Designing a minibinder against YunG

The target is the protein YunG, shown here as a sequence that may cover just one of its domains: MEYRFYGWEHADMPPANPRYARVKTPRDLYDLLSGLWCAKTCAPRLRAQWSPEDRTLGQCSITAFLAQDIFGGKVFGILRPGGNFHCYNVVSGRAFDLTSEQFSDCTLDYTENPEQFREVHFAADEKRLRYELLKARLDAALGLG

The starting design is a 64-residue minibinder: MMTEEEKYTRKVLRHFVAGAIELIRAYLEAREKTGSEAKQARAERLLRLLFEAHVARLKRGPNQ

Folding the sequences together gives this model.
């Protein structure tokens, strides 16, 4: 079985962060996060809709910045009709979007999007705390606590 | 003491400001680097869309 997230075919770059050497590729990160995303890591505005069957819902920014911690590169954002940016990663010129499955019925445009910066996003306490929770859950799963 | 409407308004405005910062950065980066007018125009267009989306959120109110 292949993956379903955008860019999975080329999401094979190694970690740039020695702390996460056991996470060999963004596909491996996706496999780990699939068991770690939860309602508490989901954005509050979407939390009531979150379920194990739609586990990437509301997880995009915290996931993208966590992936950046591991693989480096840049985070970009697609402006959605409601005014939120949907975040994804570009590493070594290759884009991947670990949380794209929440948009199963539409095609996202991964070109010419503005870069996103964590200091701007984490000015919102709820987002920073959700990122810290997801990171702690990942660290625990990897025995890095 | 802030009302629920005041809390909602502040949240929407903070989200708008965060998005605007990113788009202004994108505009300035495009201007500074290769001088790409297309990237500058895209950032301007996205800023207008961001503004209109947040105005709509304020008009709908907190419970959509």

The site includes target strand residues Leu79, Gly83, Asn84 and Phe85, the loop from Glu112 to Phe117, and Val120 in a helix. Two binder helices face it. All structures and outcomes here are computed, and none comes from an experiment. Each variant is compared with the parent sequence, the best design up to that point.

1. What does G19M+R25W do in the first helix? It is predicted to be damaging. Binder Gly19 only grazes target Phe85, while Arg25 lies against Phe117 and forms a salt bridge with Glu119. The variant has no reliable pose. Both swaps add bulk that may not fit, but their effects cannot be separated.

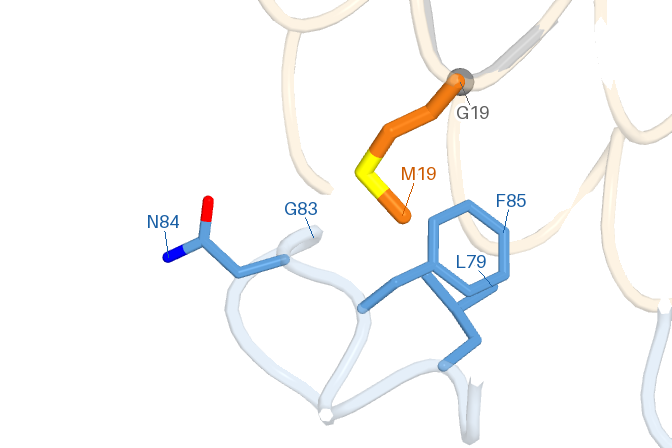
G19M overlaid on the parent's pose near target Leu79, Gly83, Asn84 and Phe85, with the old side chain gray, the new one orange and target residues blue. Throughout, dashed lines are the polar contacts of just the one model drawn; the text goes by what most predictions agree on, which may be fewer bonds.

2. How does E29W+R42M fare? Predicted affinity decreases, and the placement becomes uncertain. The first swap removes a like charge near target Glu115. The second gives up binder Arg42, which hydrogen-bonds to Asn113 and the Glu112 backbone. Methionine's side chain cannot donate those bonds, though the bulky tryptophan could also be responsible.

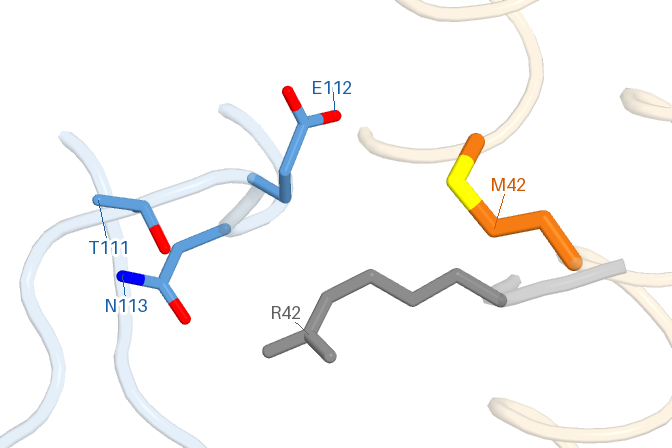
R42M overlaid on the parent's pose beside target Thr111, Glu112 and Asn113.

3. What about R42M+L49E, both in the second helix? This pair is predicted to be harmful, with no dependable binding mode. Arg42's hydrogen bonds are again removed, and a charge replaces binder Leu49 at the fringe of target Leu79. The shared swap suggests that Arg42 matters, without isolating it.

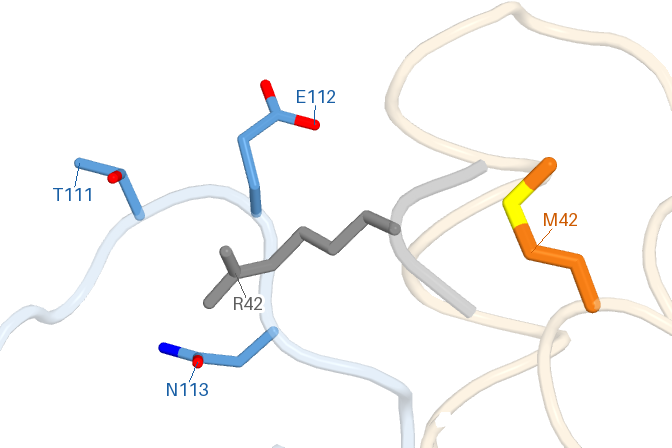
R42M placed on the parent's pose, with target Thr111, Glu112 and Asn113.

4. What follows from L50Y? The swap is predicted to be deleterious. Binder Leu50 rests against target Leu79 and Gly83, whereas the tyrosine variant cannot be placed with confidence. A rigid ring with a polar tip may fit poorly against this strand surface.

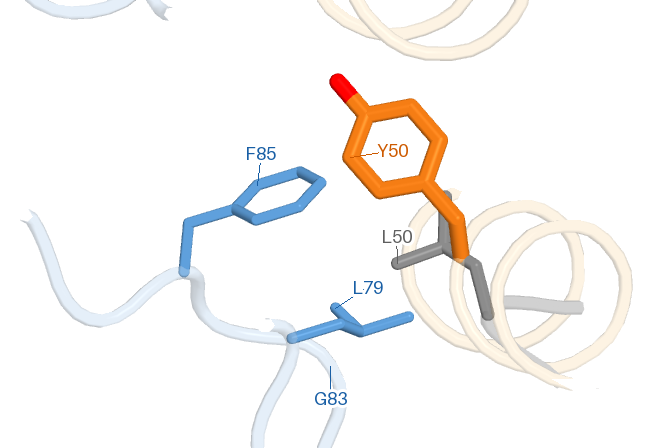
L50Y beside target Leu79, Gly83 and Phe85.

5. How does A26V affect the interface? Predicted affinity falls. Binder Ala26 meets target Pro114 with a single methyl group, and with valine no trustworthy pose emerges. The helix probably passes too close to the proline for a branched side chain.

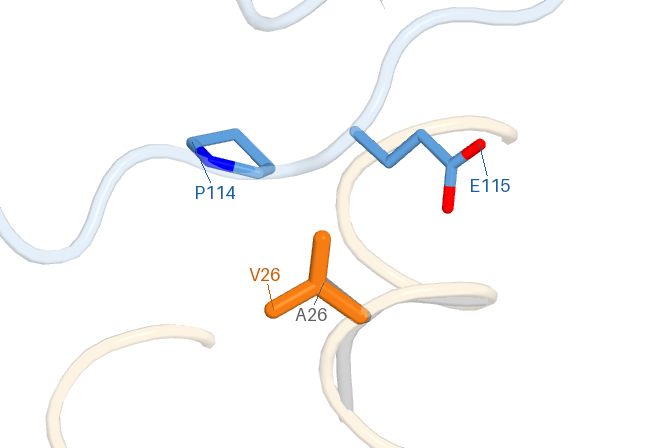
A26V overlaid on the parent's pose near target Pro114 and Glu115.

6. What is the effect of L23F? It is predicted to be damaging. Binder Leu23 nestles against target Phe85 and Pro114. Phenylalanine keeps the nonpolar character, yet the pose becomes unreliable, suggesting that size and shape matter here.

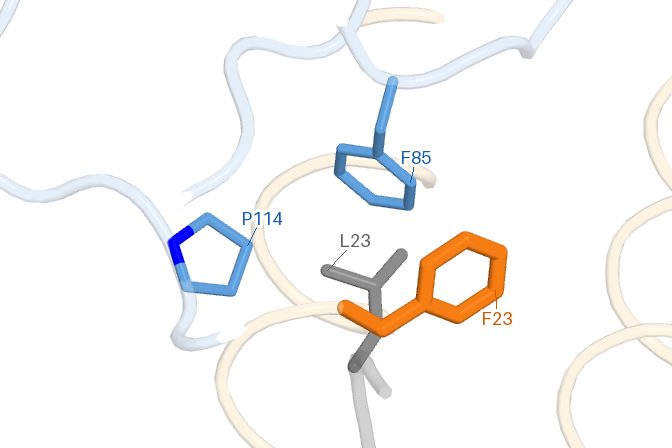
L23F with target Phe85 and Pro114.

7. Where does L23I+R57D lead? Predicted affinity decreases, leaving no convincing complex. Isoleucine branches closer to the backbone than leucine and may meet target Phe85 and Pro114 differently. Aspartate reverses the charge of binder Arg57, which skims Gly82 and Asn84. Either could be the cause.

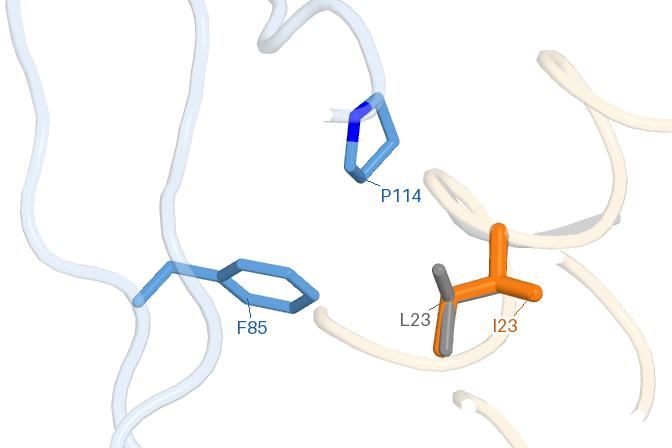
L23I superposed on the parent's pose beside target Phe85 and Pro114.

8. What happens with A43Y? It is predicted to be strongly advantageous and is carried forward. Binder Ala43 has no consistent contact with the target. Tyr43 reaches Glu112 and Pro114 and hydrogen-bonds to the Glu112 backbone, while binder Lys39 also gains contact with Glu112. Tyrosine plausibly suits this loop by offering a ring for the proline and a hydroxyl for the backbone.

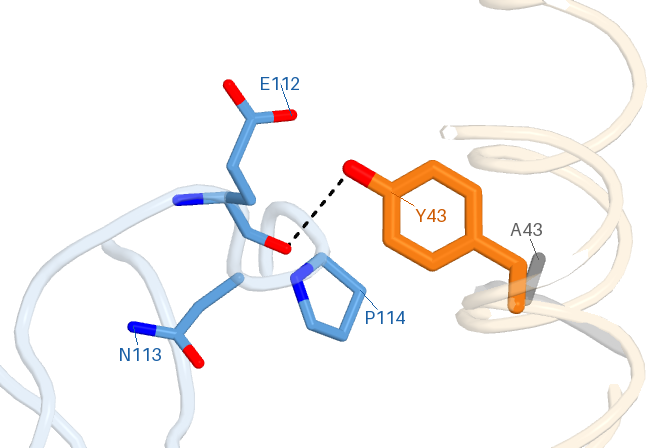
A43Y beside target Glu112, Asn113 and Pro114.

9. How does R25V compare with the new parent sequence? Predicted affinity increases, so this swap is kept too. Binder Val25 retains Arg25's contact with target Phe117 but loses the salt bridge to Glu119, which appears dispensable. A compact nonpolar group may suit the ring, although the contacts alone do not explain the gain.

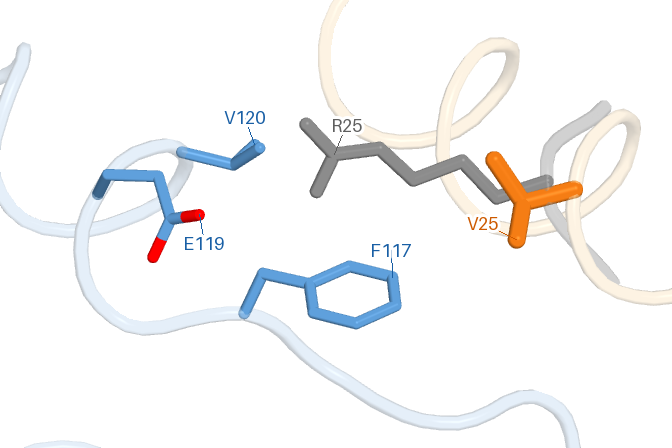
R25V near target Phe117, Glu119 and Val120.

10. What does E22V bring? The swap is predicted to be severely harmful. Binder Glu22 touches target Gln116, Phe117 and Val120, with hydrogen bonds to Gln116 and the Phe117 backbone. The variant lacks a credible pose. Valine removes those bonds and may be too short to compensate through packing.

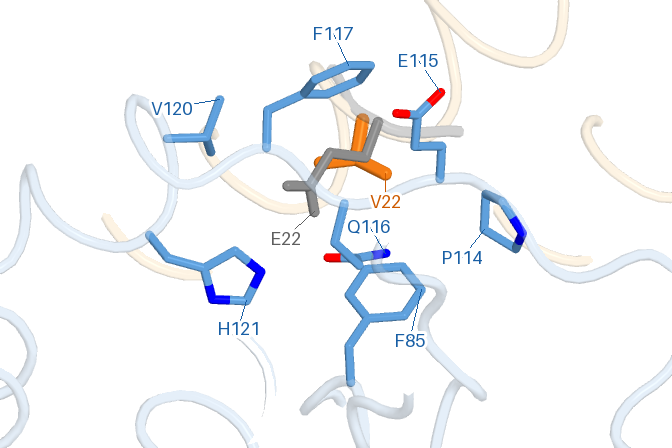
E22V among target Phe85, Pro114, Gln116, Phe117 and Val120.

11. How does the design respond to L23E? Predicted affinity drops sharply, and the docking becomes doubtful. A carboxylate replaces the binder leucine against target Phe85 and Pro114, where burying a charge is probably costly. Alongside the earlier swaps here, this suggests a need for both leucine's shape and its nonpolar surface.

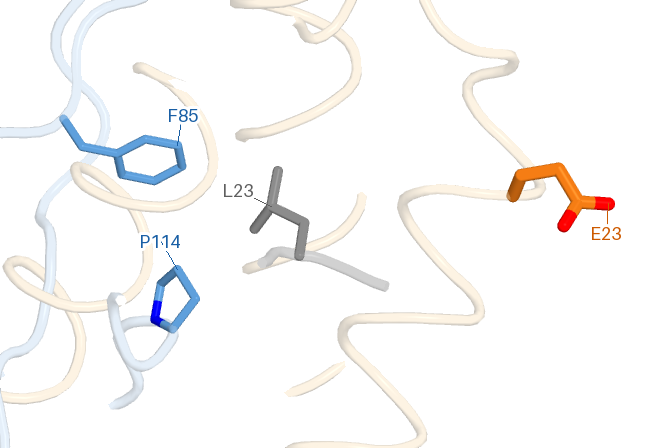
L23E overlaid on the parent's pose, with target Phe85 and Pro114.

12. What comes of R57V? It is predicted to be highly deleterious, with no well-defined pose. In the current parent sequence, binder Arg57 hydrogen-bonds to target Asn84 and the Gly82 backbone. Valine's side chain can make neither bond, which may matter when nothing else changes to compensate.

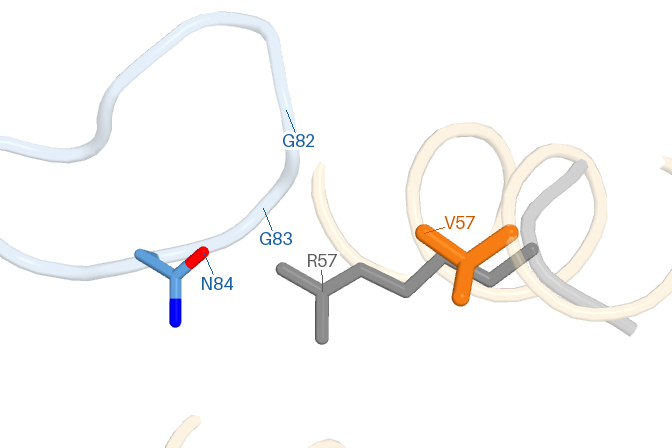
R57V overlaid on the parent's pose near target Gly82, Gly83 and Asn84.

13. And R57N at the same position? Predicted affinity again decreases steeply, and the binder's position is unresolved. Asparagine can form hydrogen bonds, but it is uncharged and may not span the distance to target Gly82 and Asn84. Polarity alone seems insufficient in this parent.

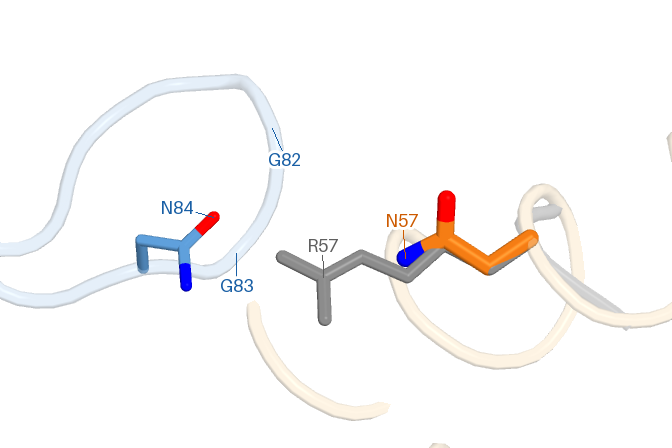
R57N placed on the parent's pose beside target Gly82, Gly83 and Asn84.

14. What does L46F+L50M do? The pair is predicted to be very damaging. Both binder leucines lean on target Leu79, and Leu50 also meets Gly83. The replacements remain nonpolar but yield no reliable complex. A disturbed fit is plausible, though neither swap can be singled out.

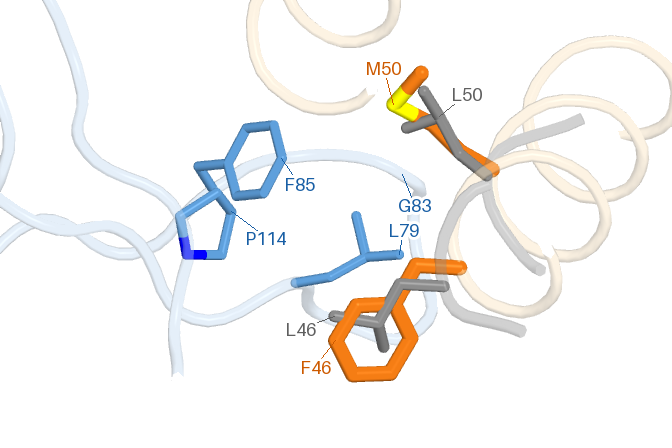
L46F+L50M near target Leu79, Gly83, Phe85 and Pro114.

15. How does A26Y turn out? Predicted affinity decreases greatly. A large ring replaces the binder methyl group facing target Pro114, and the pose is no longer dependable. As with valine, crowding is the likely explanation.

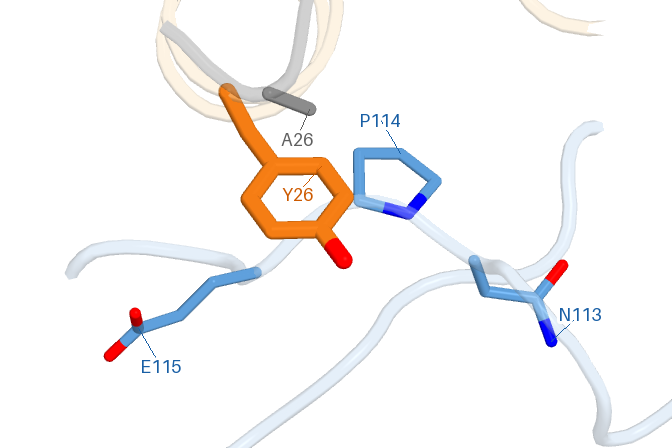
A26Y overlaid on the parent's pose near target Asn113, Pro114 and Glu115.

16. What is the result of E22I+R57S? It is predicted to be beneficial, and both swaps are kept. Binder Ile22 loses glutamate's hydrogen bonds but still touches target Gln116, Phe117 and Val120, and adds Phe85 and Pro114. Ser57 makes no lasting contact, while binder His15 now meets Asn84 and hydrogen-bonds to it. Tyr43 loses its packing against Glu112 but keeps the backbone bond. Isoleucine may fill space that valine cannot, and His15 may partly replace Arg57, but neither swap is tested alone.

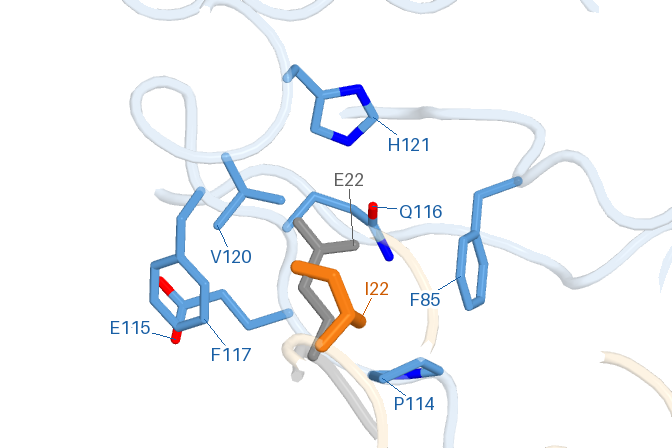
E22I among target Phe85, Pro114, Gln116, Phe117 and Val120.

The best design overall carries E22I+R25V+A43Y+R57S, has a confidently modelled interface, and is predicted to be far better than the start: MMTEEEKYTRKVLRHFVAGAIILIVAYLEAREKTGSEAKQARYERLLRLLFEAHVASLKRGPNQ

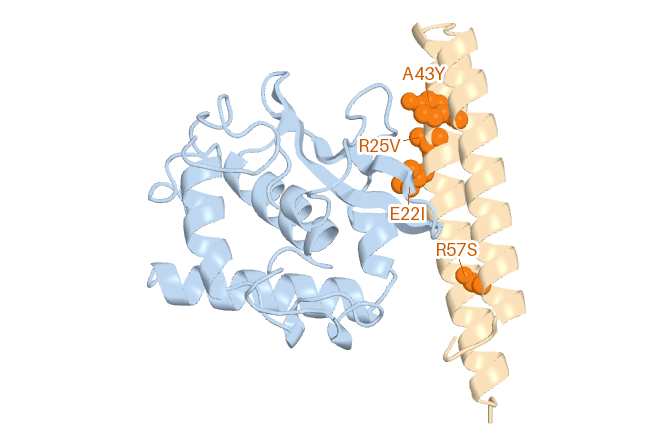
The final complex, with the target pale blue, the binder pale orange and side chains that differ from the start as orange spheres.

The predictions favor a closely fitted nonpolar center with hydrogen bonds around it. On the binder's first helix, that means Leu23 against target Phe85 and Pro114, a small Ala26 beside Pro114, and Val25 against Phe117. Ile22 spans these target residues, but is supported only in combination with Ser57. On the second helix, Leu46 and Leu50 cover target Leu79, and His54 meets Gly83.

At the edges, the models favor binder Tyr43, which touches target Pro114 and joins Arg42 in bonding to the Glu112 backbone, while Lys39 pairs with that glutamate's charge. Target Asn84 has a hydrogen-bond partner in both of the leading designs, either Arg57 or His15. The predictions argue against enlarging binder position 26, placing aromatic rings at 23 or 50, putting a charge at 23, or removing the hydrogen bonds of Glu22, Arg42 or Arg57 without new contacts to compensate.